Client: My target is a bacterial ankyrin, possibly just one domain of it: MTSSKQDQNEHGIAHFAALKTAIANGEEQTVKELLPTGPMQDIEKDYLIELAKLNNNRTIINLLQNIPSKD

The starting design is a 90-residue minibinder: PNAAELAKLTLRQLREYLSLTIEMIEAIKASIAKIERMVIALGDPGSPDEIDNQQLADIFRTDLKGFRAEKLLVKRAIRRKKASGGDDNN

In silico complex, binder last:
Amino acid sequence: MTSSKQDQNEHGIAHFAALKTAIANGEEQTVKELLPTGPMQDIEKDYLIELAKLNNNRTIINLLQNIPSKD
Amino acid sequence: PNAAELAKLTLRQLREYLSLTIEMIEAIKASIAKIERMVIALGDPGSPDEIDNQQLADIFRTDLKGFRAEKLLVKRAIRRKKASGGDDNN
């Protein structure tokens, strides 16, 4: 079954780094464009949420909280 | 933020940011430890999953160094704020 159907960058380390950078910079539109379409590891998601909280960006926090978690 | 941006914050804001920075440091340390256990459990160091988790841990280790440096800058900004203007007698 095709678990990774299109843009492989949505689940790789390069994608995580790009999303992290967008969050750190407060680039809300870029974060929206980089949101993964599938679930994110809890360890990745929790980190990004904490980074967004440090920058006090509620829009980005809410976007990240809506990402499904993997078990 | 850099030292100049930190100097613009009030003492209360700096203390709040220090607390958040400390929380972030502890969260990263816990996450690195968790990843290291996951890497051992998955076994083969050449597997795609193991490689990705090692790269993730490397990102976290780099960020940890950055946040530890930020913590020191915030502590220094707090000390300067106390020294220059925290006294009601001023």

What does the site look like?

Consultant: It is mostly helical. The target offers a hydrophobic surface made of Ile13, Phe16, Ile43, Tyr47, Leu51 and Leu54, with charged residues such as Lys20, Glu44, Asp46 and Glu50 alongside. The binder's second helix lies against the stretch from Ile43 to Leu54, and its third helix also reaches Ile13, Phe16 and Lys20. Every structure and outcome I describe is computed rather than measured.

Client: Tell me if Phe60Asp in the binder compromises binding.

Consultant: Yes, predicted binding is severely compromised. Phe60, on the third helix, rests against the target's Phe16 and Tyr47, and with aspartate there the binder has no reliable modelled position. A short, charged side chain is probably a poor partner for two aromatic rings. The starting design remains the parent sequence, the best so far, against which a replacement is judged.

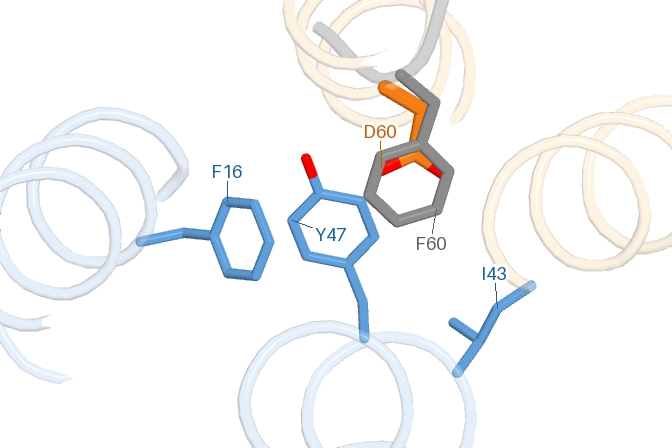
Phe60Asp laid onto the earlier pose, with the old side chain gray, the new one orange, and target Phe16, Ile43 and Tyr47 blue. The close-ups each come from a single predicted structure, whose polar contacts are dashed; some don't hold up in repeat predictions, and the text doesn't count them.

Client: Rate Ile59Lys: helps, hurts, or neutral?

Consultant: It hurts badly in the prediction. Ile59, also on the third helix, contacts the target's Ile13, Phe16 and Lys20, whereas the lysine design cannot be placed with confidence. Lysine likely brings a positive charge too near both the hydrophobic patch and Lys20.

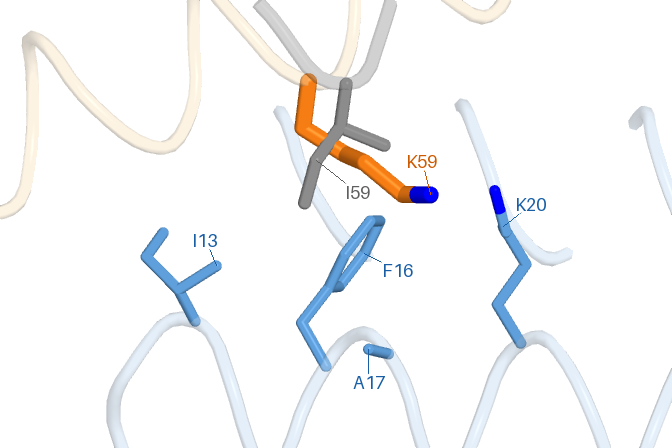
Ile59Lys with target Ile13, Phe16, Ala17 and Lys20.

Client: Would Ile35Leu be a gain or a loss for binding to the target?

Consultant: A predicted gain. Both side chains at this second-helix position touch target Ile43, and elsewhere binder Asn53 gains a hydrogen bond to target Gln41. Leucine's different branching may let the binder settle more favorably. This design becomes the parent sequence.

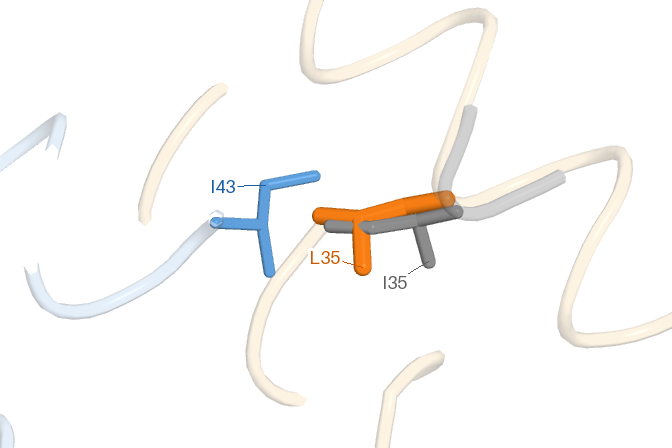
Ile35Leu beside target Ile43.

Client: Determine whether binding rises after Asp49Tyr.

Consultant: No, it is predicted to fall. Asp49 sits in a binder loop and only grazes the target's His11 and Lys70. Tyrosine lies against Lys70, but binder Leu56 loses its contact with target Ile13. A peripheral contact may be coming at the cost of a central one, and aspartate stays.

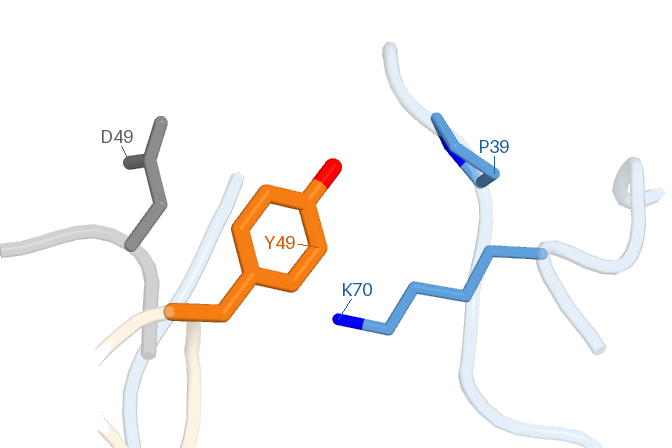
Asp49Tyr with target Pro39 and Lys70, the old binder laid onto the new pose.

Client: Does the binder replacement Glu50Asp compromise binding?

Consultant: No, modelled binding is intact and about the same. The loop glutamate just brushes target His11, while aspartate forms a salt bridge with target Lys70. Such a pair may add little where water competes for both charges. The replacement is not carried forward.

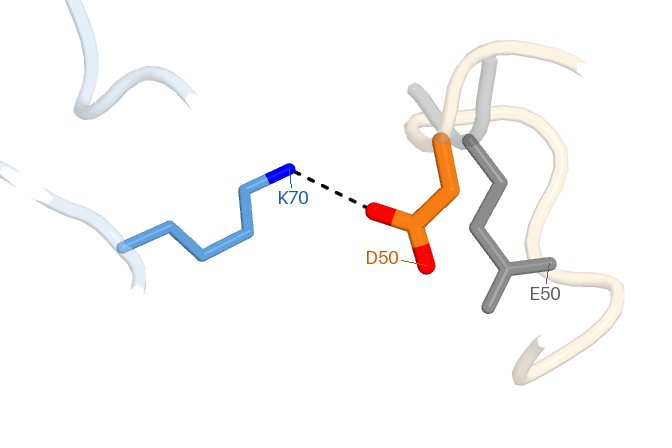
Binder Glu50Asp with target Lys70.

Client: How do you rate Ser31Ile: helpful, harmful, or neutral?

Consultant: Harmful, by prediction. Ser31 on the second helix touches target Ile43, and isoleucine extends that to Asp46 and Tyr47. Binder Ala27 also picks up target Glu50, yet binder Leu56 loses target Ile13. The added bulk may shift how the two helices sit, so serine stays.

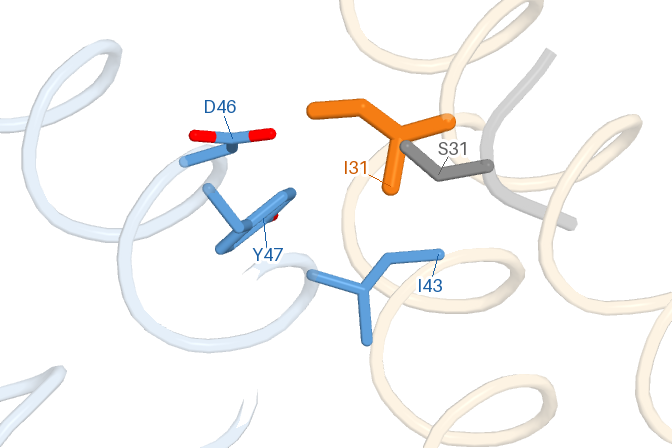
Ser31Ile with target Ile43, Asp46 and Tyr47.

Client: Would Phe60Ile be a gain or a loss?

Consultant: A large predicted loss. Isoleucine keeps the contact with target Tyr47 but no longer reaches Phe16, and binder Leu56 comes away from target Ile13. A new salt bridge from binder Glu50 to target Lys70 does not compensate. Since aspartate also fares badly here, the position seems to need the ring's size and shape as well as its hydrophobicity.

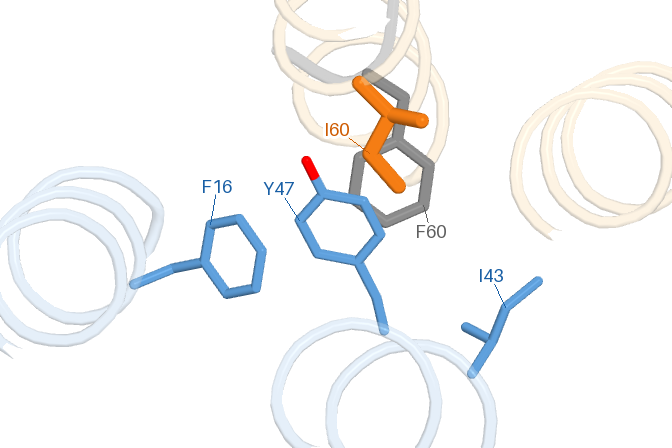
Phe60Ile with target Phe16, Ile43 and Tyr47.

Client: Determine whether binding rises after Leu56Phe.

Consultant: No, computed binding falls sharply. Leu56 on the third helix nestles against the target's Ile13 and Phe16. Phenylalanine keeps both and adds Glu44, but binder Ser31 loses target Ile43 and binder Ile59 loses target Lys20. The larger ring may wedge the surfaces apart.

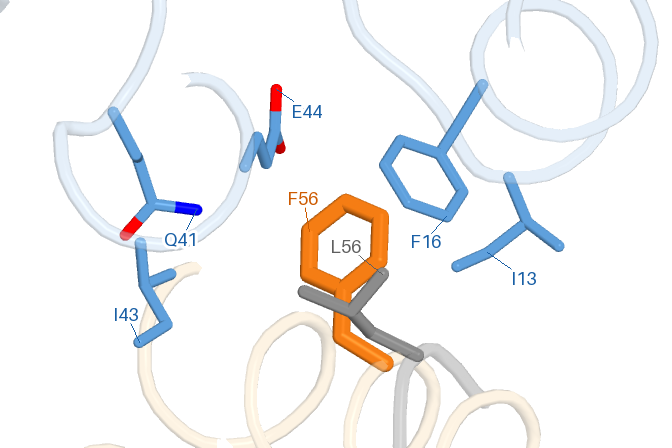
Leu56Phe among target Ile13, Phe16, Gln41, Ile43 and Glu44.

Client: Tell me if Ile59Met compromises binding.

Consultant: No, binding is expected to stay about level. Methionine retains isoleucine's contacts with the target's Ile13, Phe16 and Lys20, and adds Ala17. Set beside the lysine result, this suggests that the position allows some change of shape if it remains nonpolar. The parent sequence keeps isoleucine.

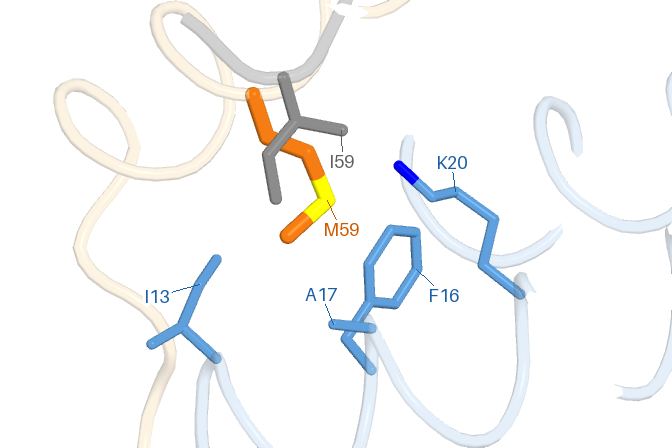
Ile59Met with target Ile13, Phe16, Ala17 and Lys20.

Client: Rate Leu56Ala: helps, hurts, or neutral?

Consultant: It hurts predicted binding greatly. Alanine loses target Phe16 and hardly reaches Ile13. Binder Phe60 gains target Ile43 as binder Ser31 loses it, the hydrogen bond from binder Asn53 disappears, and binder Glu23 comes close to the like-charged target Glu50. With both a smaller and a larger residue doing poorly, leucine appears well matched to the space.

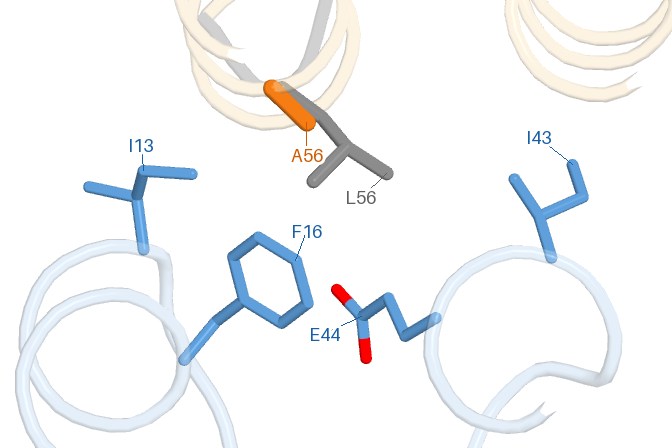
Leu56Ala with target Ile13, Phe16, Ile43 and Glu44.

Client: Would Asp63Phe be a gain or a loss for binding?

Consultant: A heavy loss in the prediction. Asp63 on the third helix lies against the target's Lys20 and Tyr47, making a salt bridge with the first and a hydrogen bond to the second. The phenylalanine design yields no trustworthy pose, plausibly because its ring can form neither bond.

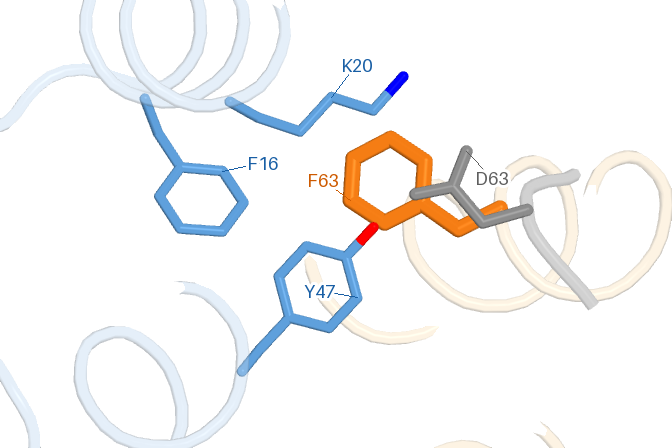
Asp63Phe with target Phe16, Lys20 and Tyr47.

Client: Does binding rise after Phe67Arg?

Consultant: No, it is predicted to fall steeply. Both residues at this third-helix position touch target Leu54, though with arginine binder Asn53 loses its hydrogen bond to target Gln41. The contacts alone hardly explain so large a drop. A charged group may simply suit this leucine surface less well than a nonpolar ring.

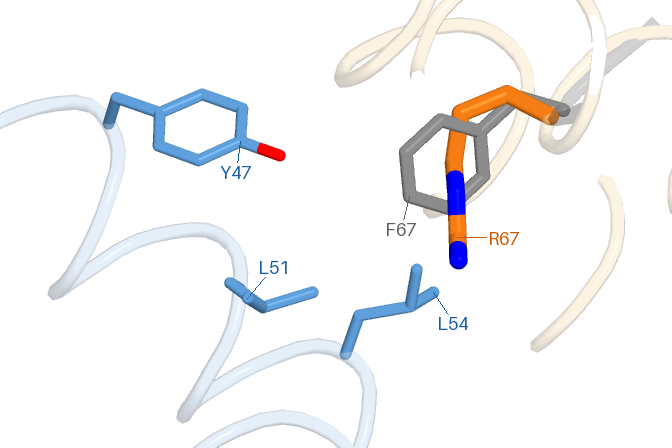
Phe67Arg with target Tyr47, Leu51 and Leu54.

Client: Tell me if Leu72Lys compromises binding.

Consultant: No, predicted binding is essentially unchanged. Neither residue at this third-helix position makes a lasting contact with the target, which probably explains why a charge is tolerated. The parent sequence still carries only Ile35Leu.

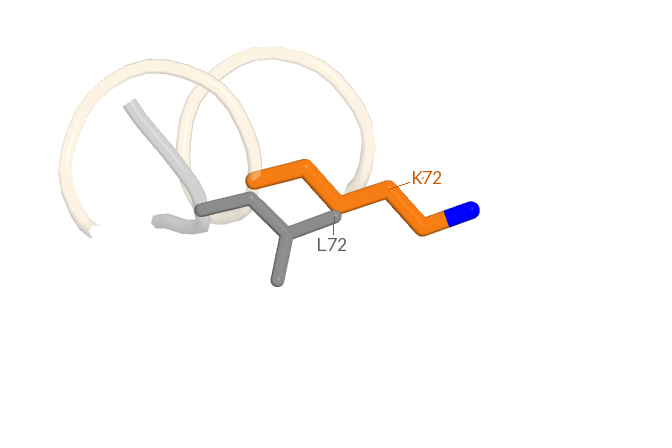
Leu72Lys, with no target residue near enough to draw.

Client: Does Ala27His help, hurt, or make no difference?

Consultant: It helps, according to the prediction. Ala27 on the second helix has no consistent contact with the target, while histidine reaches the target's Tyr47 and Glu50. Its polar ring plausibly suits a spot where an aromatic residue adjoins an acidic one. This design becomes the parent sequence.

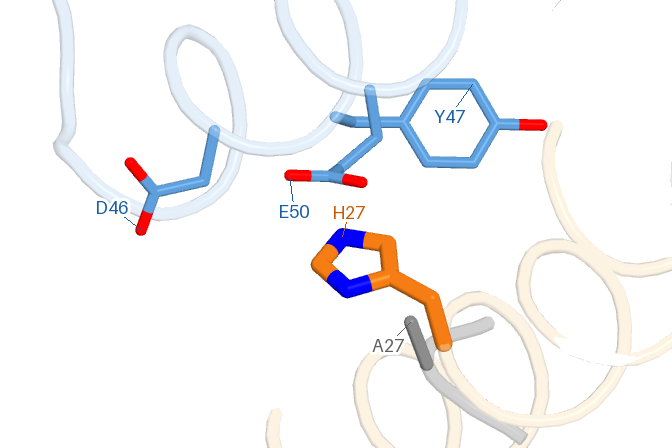
Ala27His with target Asp46, Tyr47 and Glu50.

Client: Would Ile28Thr be a gain or a loss?

Consultant: A computed gain. Threonine keeps this second-helix position's contact with target Tyr47, and binder Met24 now also reaches target Leu54. The smaller, more polar side chain may let the helix lie more comfortably along the target, though this is seen only with binder His27 present. The replacement joins the parent sequence.

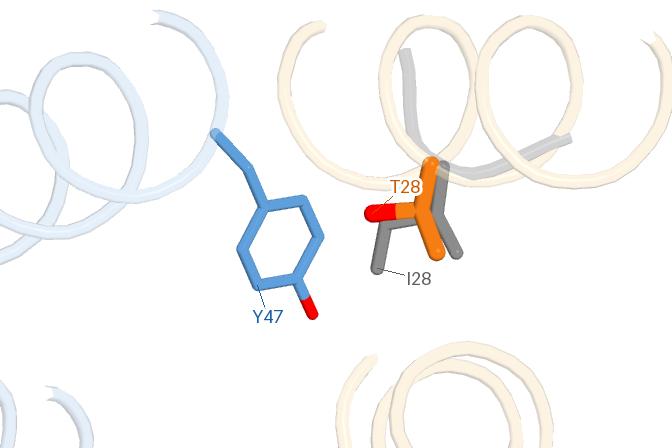
Ile28Thr beside target Tyr47.

Client: Determine whether binding rises after Asp49Glu.

Consultant: No, modelled binding stays about flat. The loop aspartate only skims the target's His11 and Gly12, and glutamate makes no persistent contact, while binder Leu56 gains target Glu44. Unlike tyrosine, a second acidic residue seems to disturb little here. It is not carried forward.

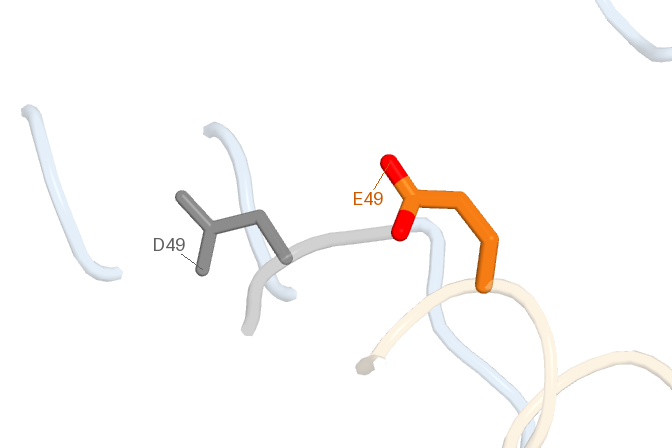
Asp49Glu, the old binder laid onto the new pose, with no target residue near enough to draw.

Client: Which design comes out best overall?

Consultant: The one combining Ala27His, Ile28Thr and Ile35Leu. It ranks far above the start, and its interface is predicted with confidence.

Its sequence is: PNAAELAKLTLRQLREYLSLTIEMIEHTKASIAKLERMVIALGDPGSPDEIDNQQLADIFRTDLKGFRAEKLLVKRAIRRKKASGGDDNN

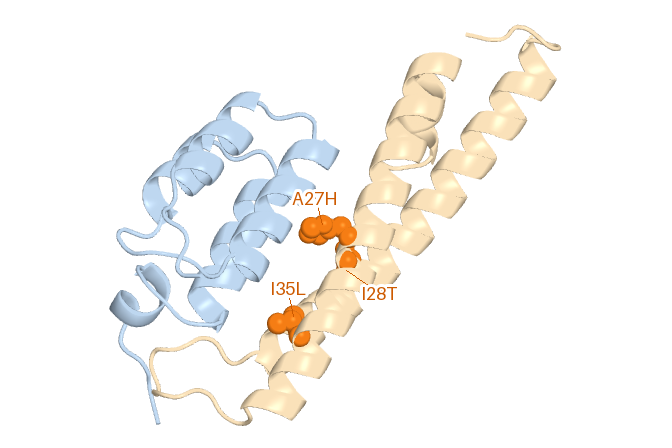
The whole final complex, with the target pale blue, the binder pale orange, and side chains that differ from the start as orange spheres.

Client: So what does this target want from a binder?

Consultant: The predictions favor a closely fitted hydrophobic face on the binder's third helix. That means leucine at 56 and a nonpolar residue such as isoleucine or methionine at 59, both against target Ile13 and Phe16. It also means phenylalanine at 60, spanning target Phe16 and Tyr47, and at 67, over target Leu51 and Leu54. Amid these, binder Asp63 supplies a polar partner for target Lys20 and Tyr47.

On the second helix, they favor histidine at 27 and threonine at 28 beside target Tyr47, with a small serine at 31 and leucine at 35 against target Ile43.

They argue against charge at binder positions 59, 60 and 67, a much larger or smaller residue at 56, a nonpolar ring at 63, and bulk at 31 or 49. Swapping one acid for another in the loop, or placing lysine at 72, makes little predicted difference. Extra contacts appear most useful when the existing packing survives them.